The starting design is a helical minibinder of 88 residues, modelled against an Inovirus Gp2 family protein from Gammaproteobacteria. Every structure and every effect on binding described here is computed, not measured.

Target sequence: MNNHLQQLNQNTNPTYMGLAIIPGYTMIDDYLAKIKVVLDKAITEHPRTFVVRFDLHLPIQPNCVDMPNVYDSTVISRFIESFKAHVKYDLIAKKREGKRVHDCTIRYIWTKEKNESQQAHYHVALLLNHDTYFTLGNYDGSGNNLASKVYSAWASALGIEYFSISRYVHFPQDTPTYCVNINSSTYISDYNRVFCRLSYLAKLETKVFGTKEKSFGYSLK

Starting binder: MSDIAERLANASDEELVEIYEEELEEYIERARRVGGASPEQIAVQFQYQFLDLLAEAARALGLDSDEWFEDHEELFEEFDEILERRLR

This is the structural model for those sequences.
Amino acid sequence: MNNHLQQLNQNTNPTYMGLAIIPGYTMIDDYLAKIKVVLDKAITEHPRTFVVRFDLHLPIQPNCVDMPNVYDSTVISRFIESFKAHVKYDLIAKKREGKRVHDCTIRYIWTKEKNESQQAHYHVALLLNHDTYFTLGNYDGSGNNLASKVYSAWASALGIEYFSISRYVHFPQDTPTYCVNINSSTYISDYNRVFCRLSYLAKLETKVFGTKEKSFGYSLK
Amino acid sequence: MSDIAERLANASDEELVEIYEEELEEYIERARRVGGASPEQIAVQFQYQFLDLLAEAARALGLDSDEWFEDHEELFEEFDEILERRLR
Repeated sequence: MNNHLQQLNQNTNPTYMGLAIIPGYTMIDDYLAKIKVVLDKAITEHPRTFVVRFDLHLPIQPNCVDMPNVYDSTVISRFIESFKAHVKYDLIAKKREGKRVHDCTIRYIWTKEKNESQQAHYHVALLLNHDTYFTLGNYDGSGNNLASKVYSAWASALGIEYFSISRYVHFPQDTPTYCVNINSSTYISDYNRVFCRLSYLAKLETKVFGTKEKSFGYSLK
Repeated sequence: MSDIAERLANASDEELVEIYEEELEEYIERARRVGGASPEQIAVQFQYQFLDLLAEAARALGLDSDEWFEDHEELFEEFDEILERRLR
């Protein structure tokens, strides 16, 4: 029964609406459409858009397999809510210090995937105002920066101490961040590069289907 | 909802300050037992953890956590002073 559902929603073309997508995967067309909508909304509101890509890993569940919700979508929702709270506080603190504060709508795309070890993990993209945040900062947890906010938000979502979180958050070694500026002479190439990078989240392989849990989520604003 | 978030949801501003100080001392003690964290790391890490508890408490009351944060800027200023004084 489920064998035919895959064929109805799959994209094997090297492009989507004329945009390059990451090669070597079968894509879910609806997910590509949602990625494009989120990216376009981000750029429309924030002409300089900052995109951050990272992975969130779940700890190994100790030995109780009758606890059904350790890997459900509520953990990623708790992450997003925690990250939003950290940004809100940061902006309040900057305003109190007399700094110019740029509004920053928190947009996101995430997908849940499962590998051969049966540990689920999330691929996450955040889309932010580049005028507000333009770097991750260092990863050591000593600064008020985006990396610290990501680490702390995931620790909160998992209900574990910050001291234990570093092995469950992974920033790509080569290029975790991108900037897209609608007013730049390189706008079209930067947009295409970002869309291609984000298309990875739309790949069919390793997605979890046929459960109550979502395998793909995105911001509606 | 956590026990601390429930406690925060029912707390006056004065009680929130007391809870903040209690949780900070407990966090410092746990961080010392684990070892390796600098005062700067402890300060950043604790502040984020406590903010998450406050946001949870606000949501449990049916409040918008962003608005709650804006309405309590003076409380956050006092938290920052406590944190800086303790970890100076």

The binder's second helix rests on target F163. Its third runs from the target loop at D140 to N144 across to H86 and Y89, and its fourth lies along target A85, K88, I92 and R96. Each mutant is made from the best design so far, called the parent, and compared with it. Mutated positions always belong to the binder.

The first mutant changes A to L at position 31, F to Y at 76 and E to K at 77. According to the prediction, it binds far worse than the parent. L31 still touches target F163, but position 76 loses target Y89 and position 77 loses target R96. Lysine beside arginine may be repelled, though the mutations cannot be judged separately.

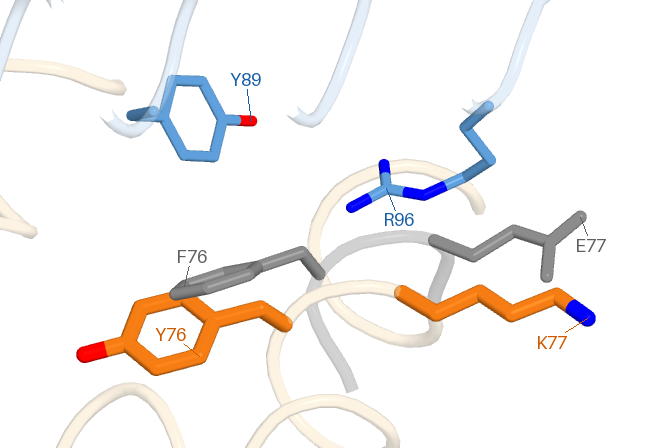
F to Y at 76 and E to K at 77 near target Y89 and R96, with old side chains gray, new ones orange and target residues blue. The close-ups each come from a single predicted structure, whose polar contacts are dashed; the text goes by what most predictions agree on, which may be fewer bonds.

If you change Y to F at position 27, Q to S at 41 and L to F at 51, predicted binding goes down. The new rings keep the old contacts with target F163 and Y89, respectively. Serine seems too short to replace glutamine: it touches target S142 but gives up G141 and the hydrogen bond to the D140 backbone.

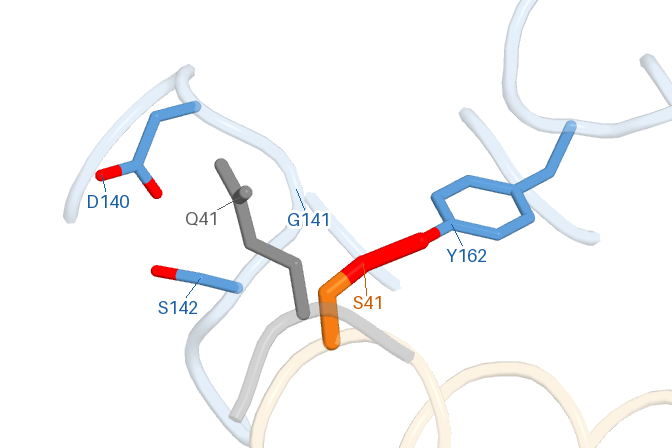
Q to S at 41, with target D140, G141, S142 and Y162.

Changing L to Y at position 51, A to V at 55 and D to Q at 66 leaves a weaker predicted binder. Y51 adds a backbone hydrogen bond with target Y89, V55 also reaches Y89, and Q66 stays against target K88. These contacts do not explain the decline, although removing a negative charge beside lysine could contribute.

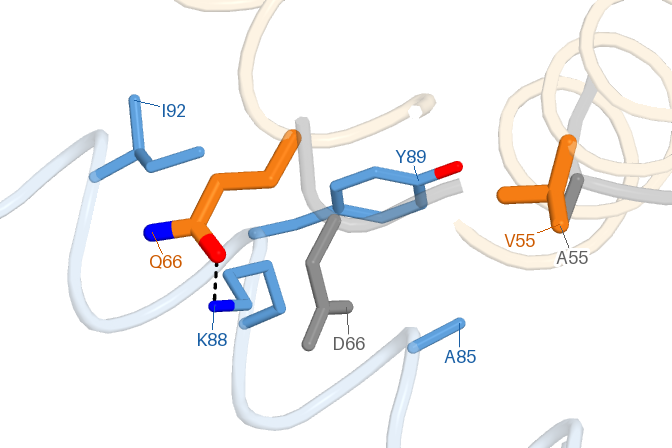
D to Q at 66 and A to V at 55, with target A85, K88, Y89 and I92.

After A to Y at position 37, the modelled interface is plausibly more stable. The alanine, in a binder loop, has no lasting contact. Tyrosine lies against target Y162 and F163 and hydrogen bonds to the F163 backbone, so it probably helps by covering an aromatic patch while adding a polar anchor. This mutant becomes the parent.

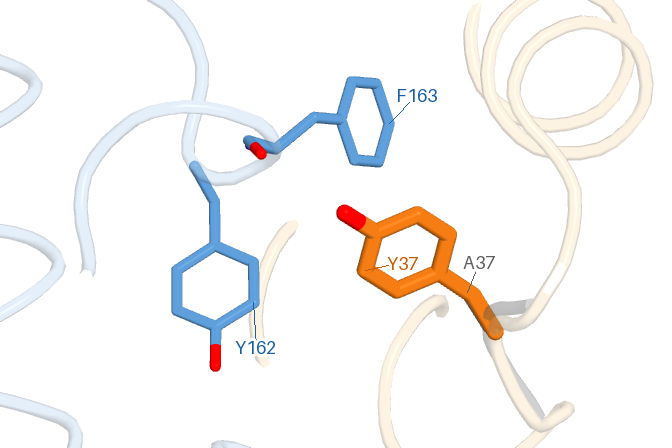
A to Y at 37, with target Y162 and F163.

The mutant with V to W at position 44 and E to A at both 73 and 77 is predicted to bind better than the parent. Where valine meets target S142 and G143, tryptophan covers G143 and N144; a glycine leaves backbone exposed for a flat ring to lie on. A73 only grazes target I92, while A77 retains contact with target R96. The credit cannot be divided, and all three mutations carry forward.

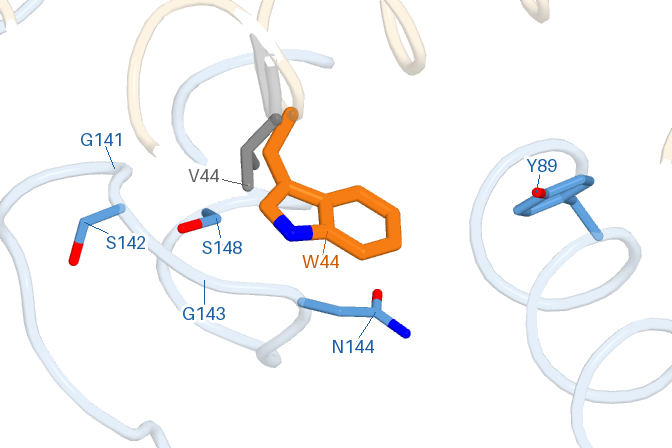
V to W at 44, with the target loop from G141 to N144.

Change Y to F at position 37, Q to M at 45 and D to E at 66, and computed binding falls. E66 stays on target K88, and F37 and M45 both touch target F163. However, the hydrogen bonds from position 37 to the target's F163 backbone and from 45 to its G141 backbone vanish, as does that from binder Q41 to target D140. Nonpolar contact seems a poor replacement here.

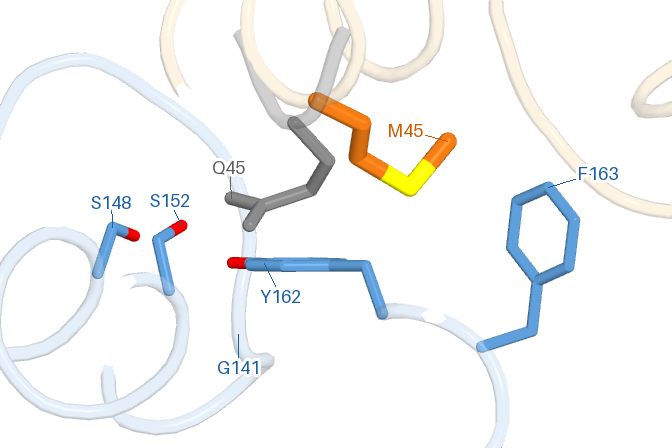
Q to M at 45, with target G141, Y162 and F163.

Mutating L to Y at position 51, A to L at 55 and F to I at 69 yields a much weaker binder in the prediction. Y51 again forms a backbone hydrogen bond with target Y89, L55 reaches target E81 and A85, and I69 keeps the phenylalanine's partners. Binder Q45 loses its bond to target G141 and binder E70 leaves target I92, hinting that the fit has shifted.

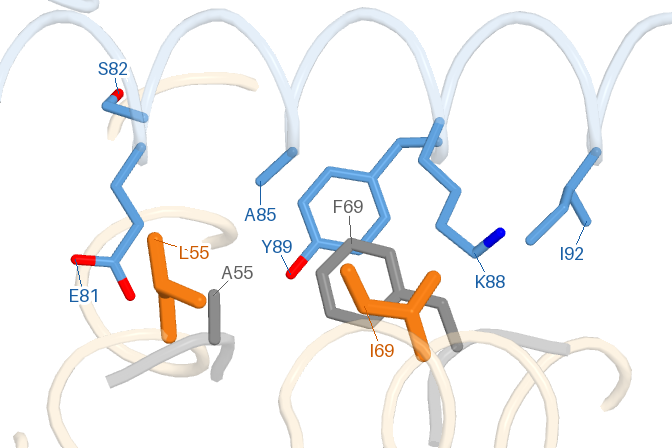
F to I at 69 and A to L at 55, with target E81, A85, K88 and Y89.

With Y to W at position 27, A to L at 31 and Y to K at 48, the computed interface is plausibly far less stable. Positions 27 and 31 both come off target F163. The parent's Y48 nestles among target H86, S148, K149 and S152 and hydrogen bonds to N144 and K149; lysine keeps only H86 and S152. It probably fills this site poorly and brings like charge near K149.

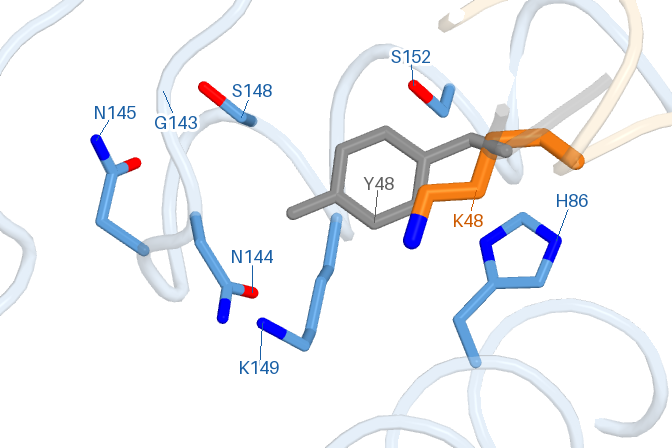
Y to K at 48, with target H86, N144, S148, K149 and S152.

The prediction for Q to D at position 45, Y to Q at 48 and L to F at 51 is far worse binding than the parent's. No reliable placement on the target emerges, so new contacts cannot be read. Removing both the Y48 ring and the Q45 bond to target G141 may undermine the third helix's hold.

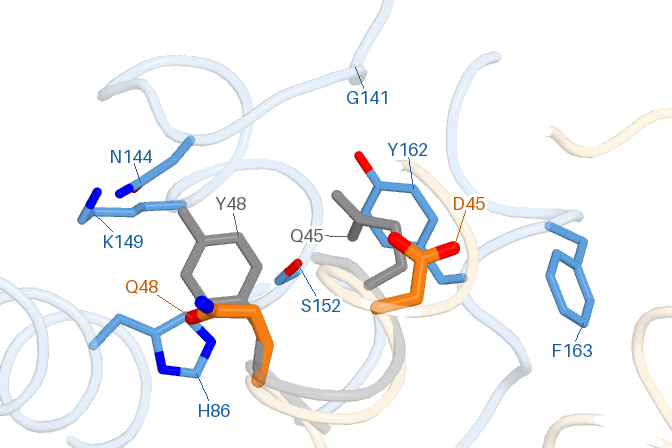
Y to Q at 48 and Q to D at 45, with target H86, G141, N144, K149 and Y162.

If you change only F to L at position 69, expected binding drops sharply. Phenylalanine spans target A85, K88 and Y89, whereas leucine misses Y89, and neighboring binder E70 loses target I92. Isoleucine here also belongs to a much weaker mutant despite reaching Y89, which suggests that the ring's size and flat shape matter beyond hydrophobicity.

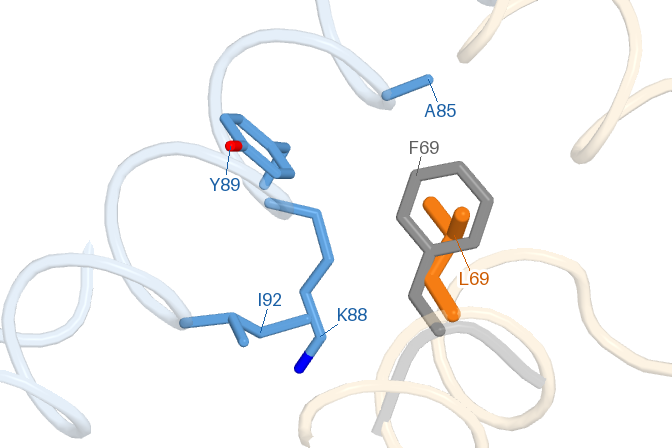
F to L at 69, with target A85, K88, Y89 and I92.

Changing W to N at position 44, Q to M at 45 and E to N at 70 makes the binder weaker by prediction. N44 trades the ring's packing for hydrogen bonds to the backbone of target G141 and G143, and M45 again forfeits the glutamine's bond to G141. N70 hydrogen bonds to target K88 but loses the salt bridge and the contact with I92. The new bonds apparently do not repay these losses.

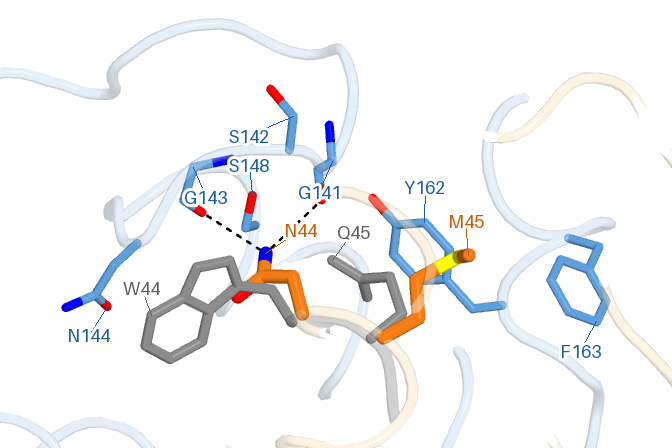
W to N at 44 and Q to M at 45, with target G141, G143, N144, Y162 and F163.

After F to L at position 76, the modelled interface is plausibly about as stable as before. Leucine lets go of target I92 but stays on Y89, so a smaller hydrophobic side chain seems sufficient. The parent keeps F76.

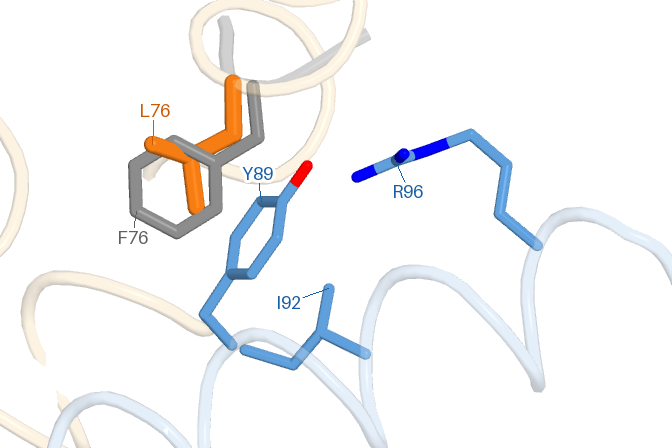
F to L at 76, with target Y89, I92 and R96.

According to the prediction, the mutant with Q to M at position 47, Q to K at 49 and L to V at 51 binds better than the parent. M47 replaces a hydrogen bond to target Y89 with packing. K49 forms a salt bridge with target E161, which glutamine only brushes. V51, though smaller than leucine, adds target A85 and H86 to its contact with Y89, perhaps by allowing a closer fit. Any of these could help, and together they make the new parent.

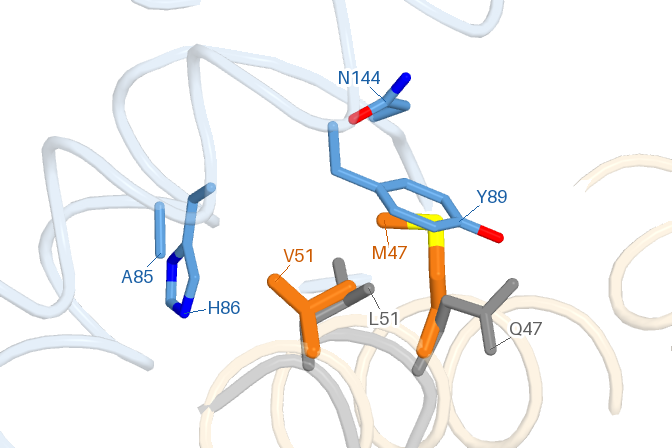
L to V at 51 and Q to M at 47, with target A85, H86 and Y89.

Change F to L at position 79, and predicted binding essentially stays put. Both side chains merely skim target Y89, consistent with a position at the edge of the interface. F79 remains.

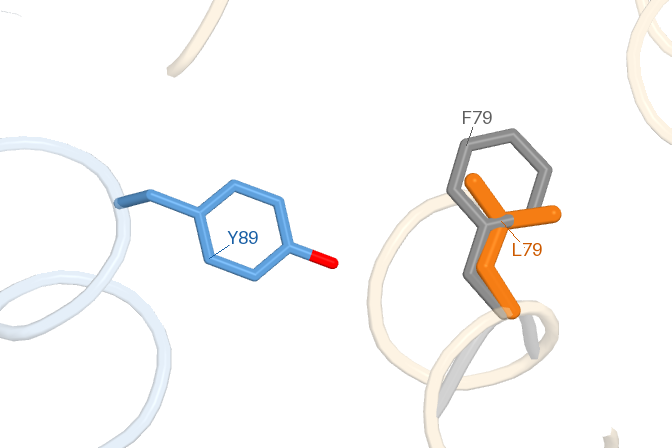
F to L at 79, with target Y89.

Mutating R to D at position 30 leaves a binder predicted to be about equally good. The salt bridge with target E161 disappears, and binder V34 comes off target F163. The bridge may be dispensable because binder K49 also pairs with E161 in the parent, which keeps R30.

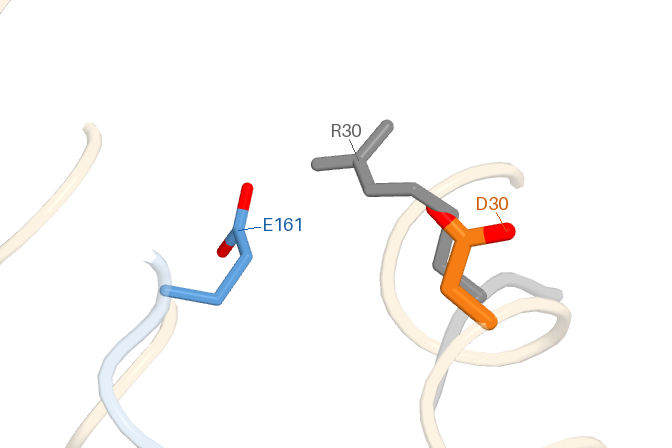
R to D at 30, with target E161.

Following Y to W at position 37, V to W at 51 and R to Q at 59, the predicted interface is plausibly much less stable. W37 covers target Y162 and F163 but lacks the backbone hydrogen bond, and Q59 loses a marginal contact with target E81. W51 exchanges target A85 for D90, while binder M47 loses target Y89 and binder F69 loses target A85 and K88. The bulk at 51 may be wedging the helices away.

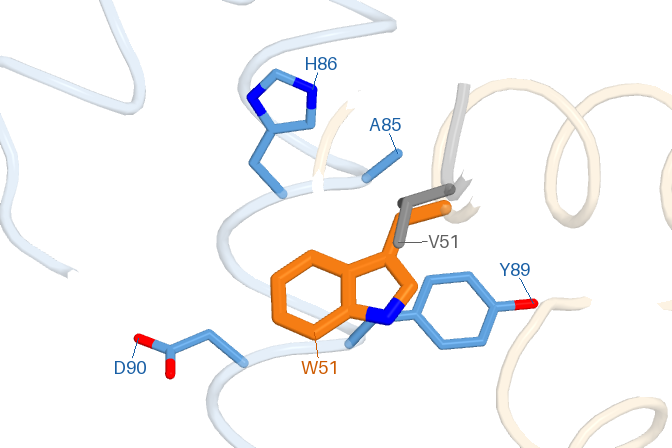
V to W at 51, with target A85, H86, Y89 and D90.

The best design overall carries Y37, W44, M47, K49, V51, A73 and A77. It is predicted to bind far better than the start, with a confidently modelled interface.

Final binder: MSDIAERLANASDEELVEIYEEELEEYIERARRVGGYSPEQIAWQFMYKFVDLLAEAARALGLDSDEWFEDHAELFAEFDEILERRLR

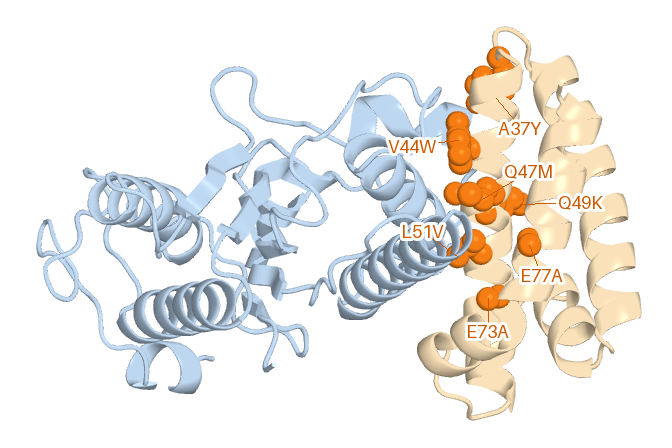
The final complex, with the target pale blue, the binder pale orange and side chains that differ from the start as orange spheres.

The predictions favor aromatic side chains at particular binder positions: tyrosine at 37 against target F163, phenylalanine at 69 across target A85, K88 and Y89, tyrosine at 48 between target H86 and K149, and tryptophan at 44 on the target's glycine-rich loop. Only the first two are supported by single mutations.

Around these, the favored design uses Q41 and Q45 to hydrogen bond to that loop's backbone, and M47 and a compact V51 against target Y89. Binder D52, never varied, bonds to target S82, H86 and S156. Charges are complementary, with binder K49 facing target E161, E70 facing target K88 and D80 facing target R96. Positions 30, 76 and 79 each tolerate the single mutation tried.

The predictions argue most directly against losing the ring at 69. From combined mutations, and so less certainly, they also advise avoiding aromatics at 51, leucine at 31, lysine at 77, and replacements for Y37, Q41, Q45 or Y48 that give up their hydrogen bonds.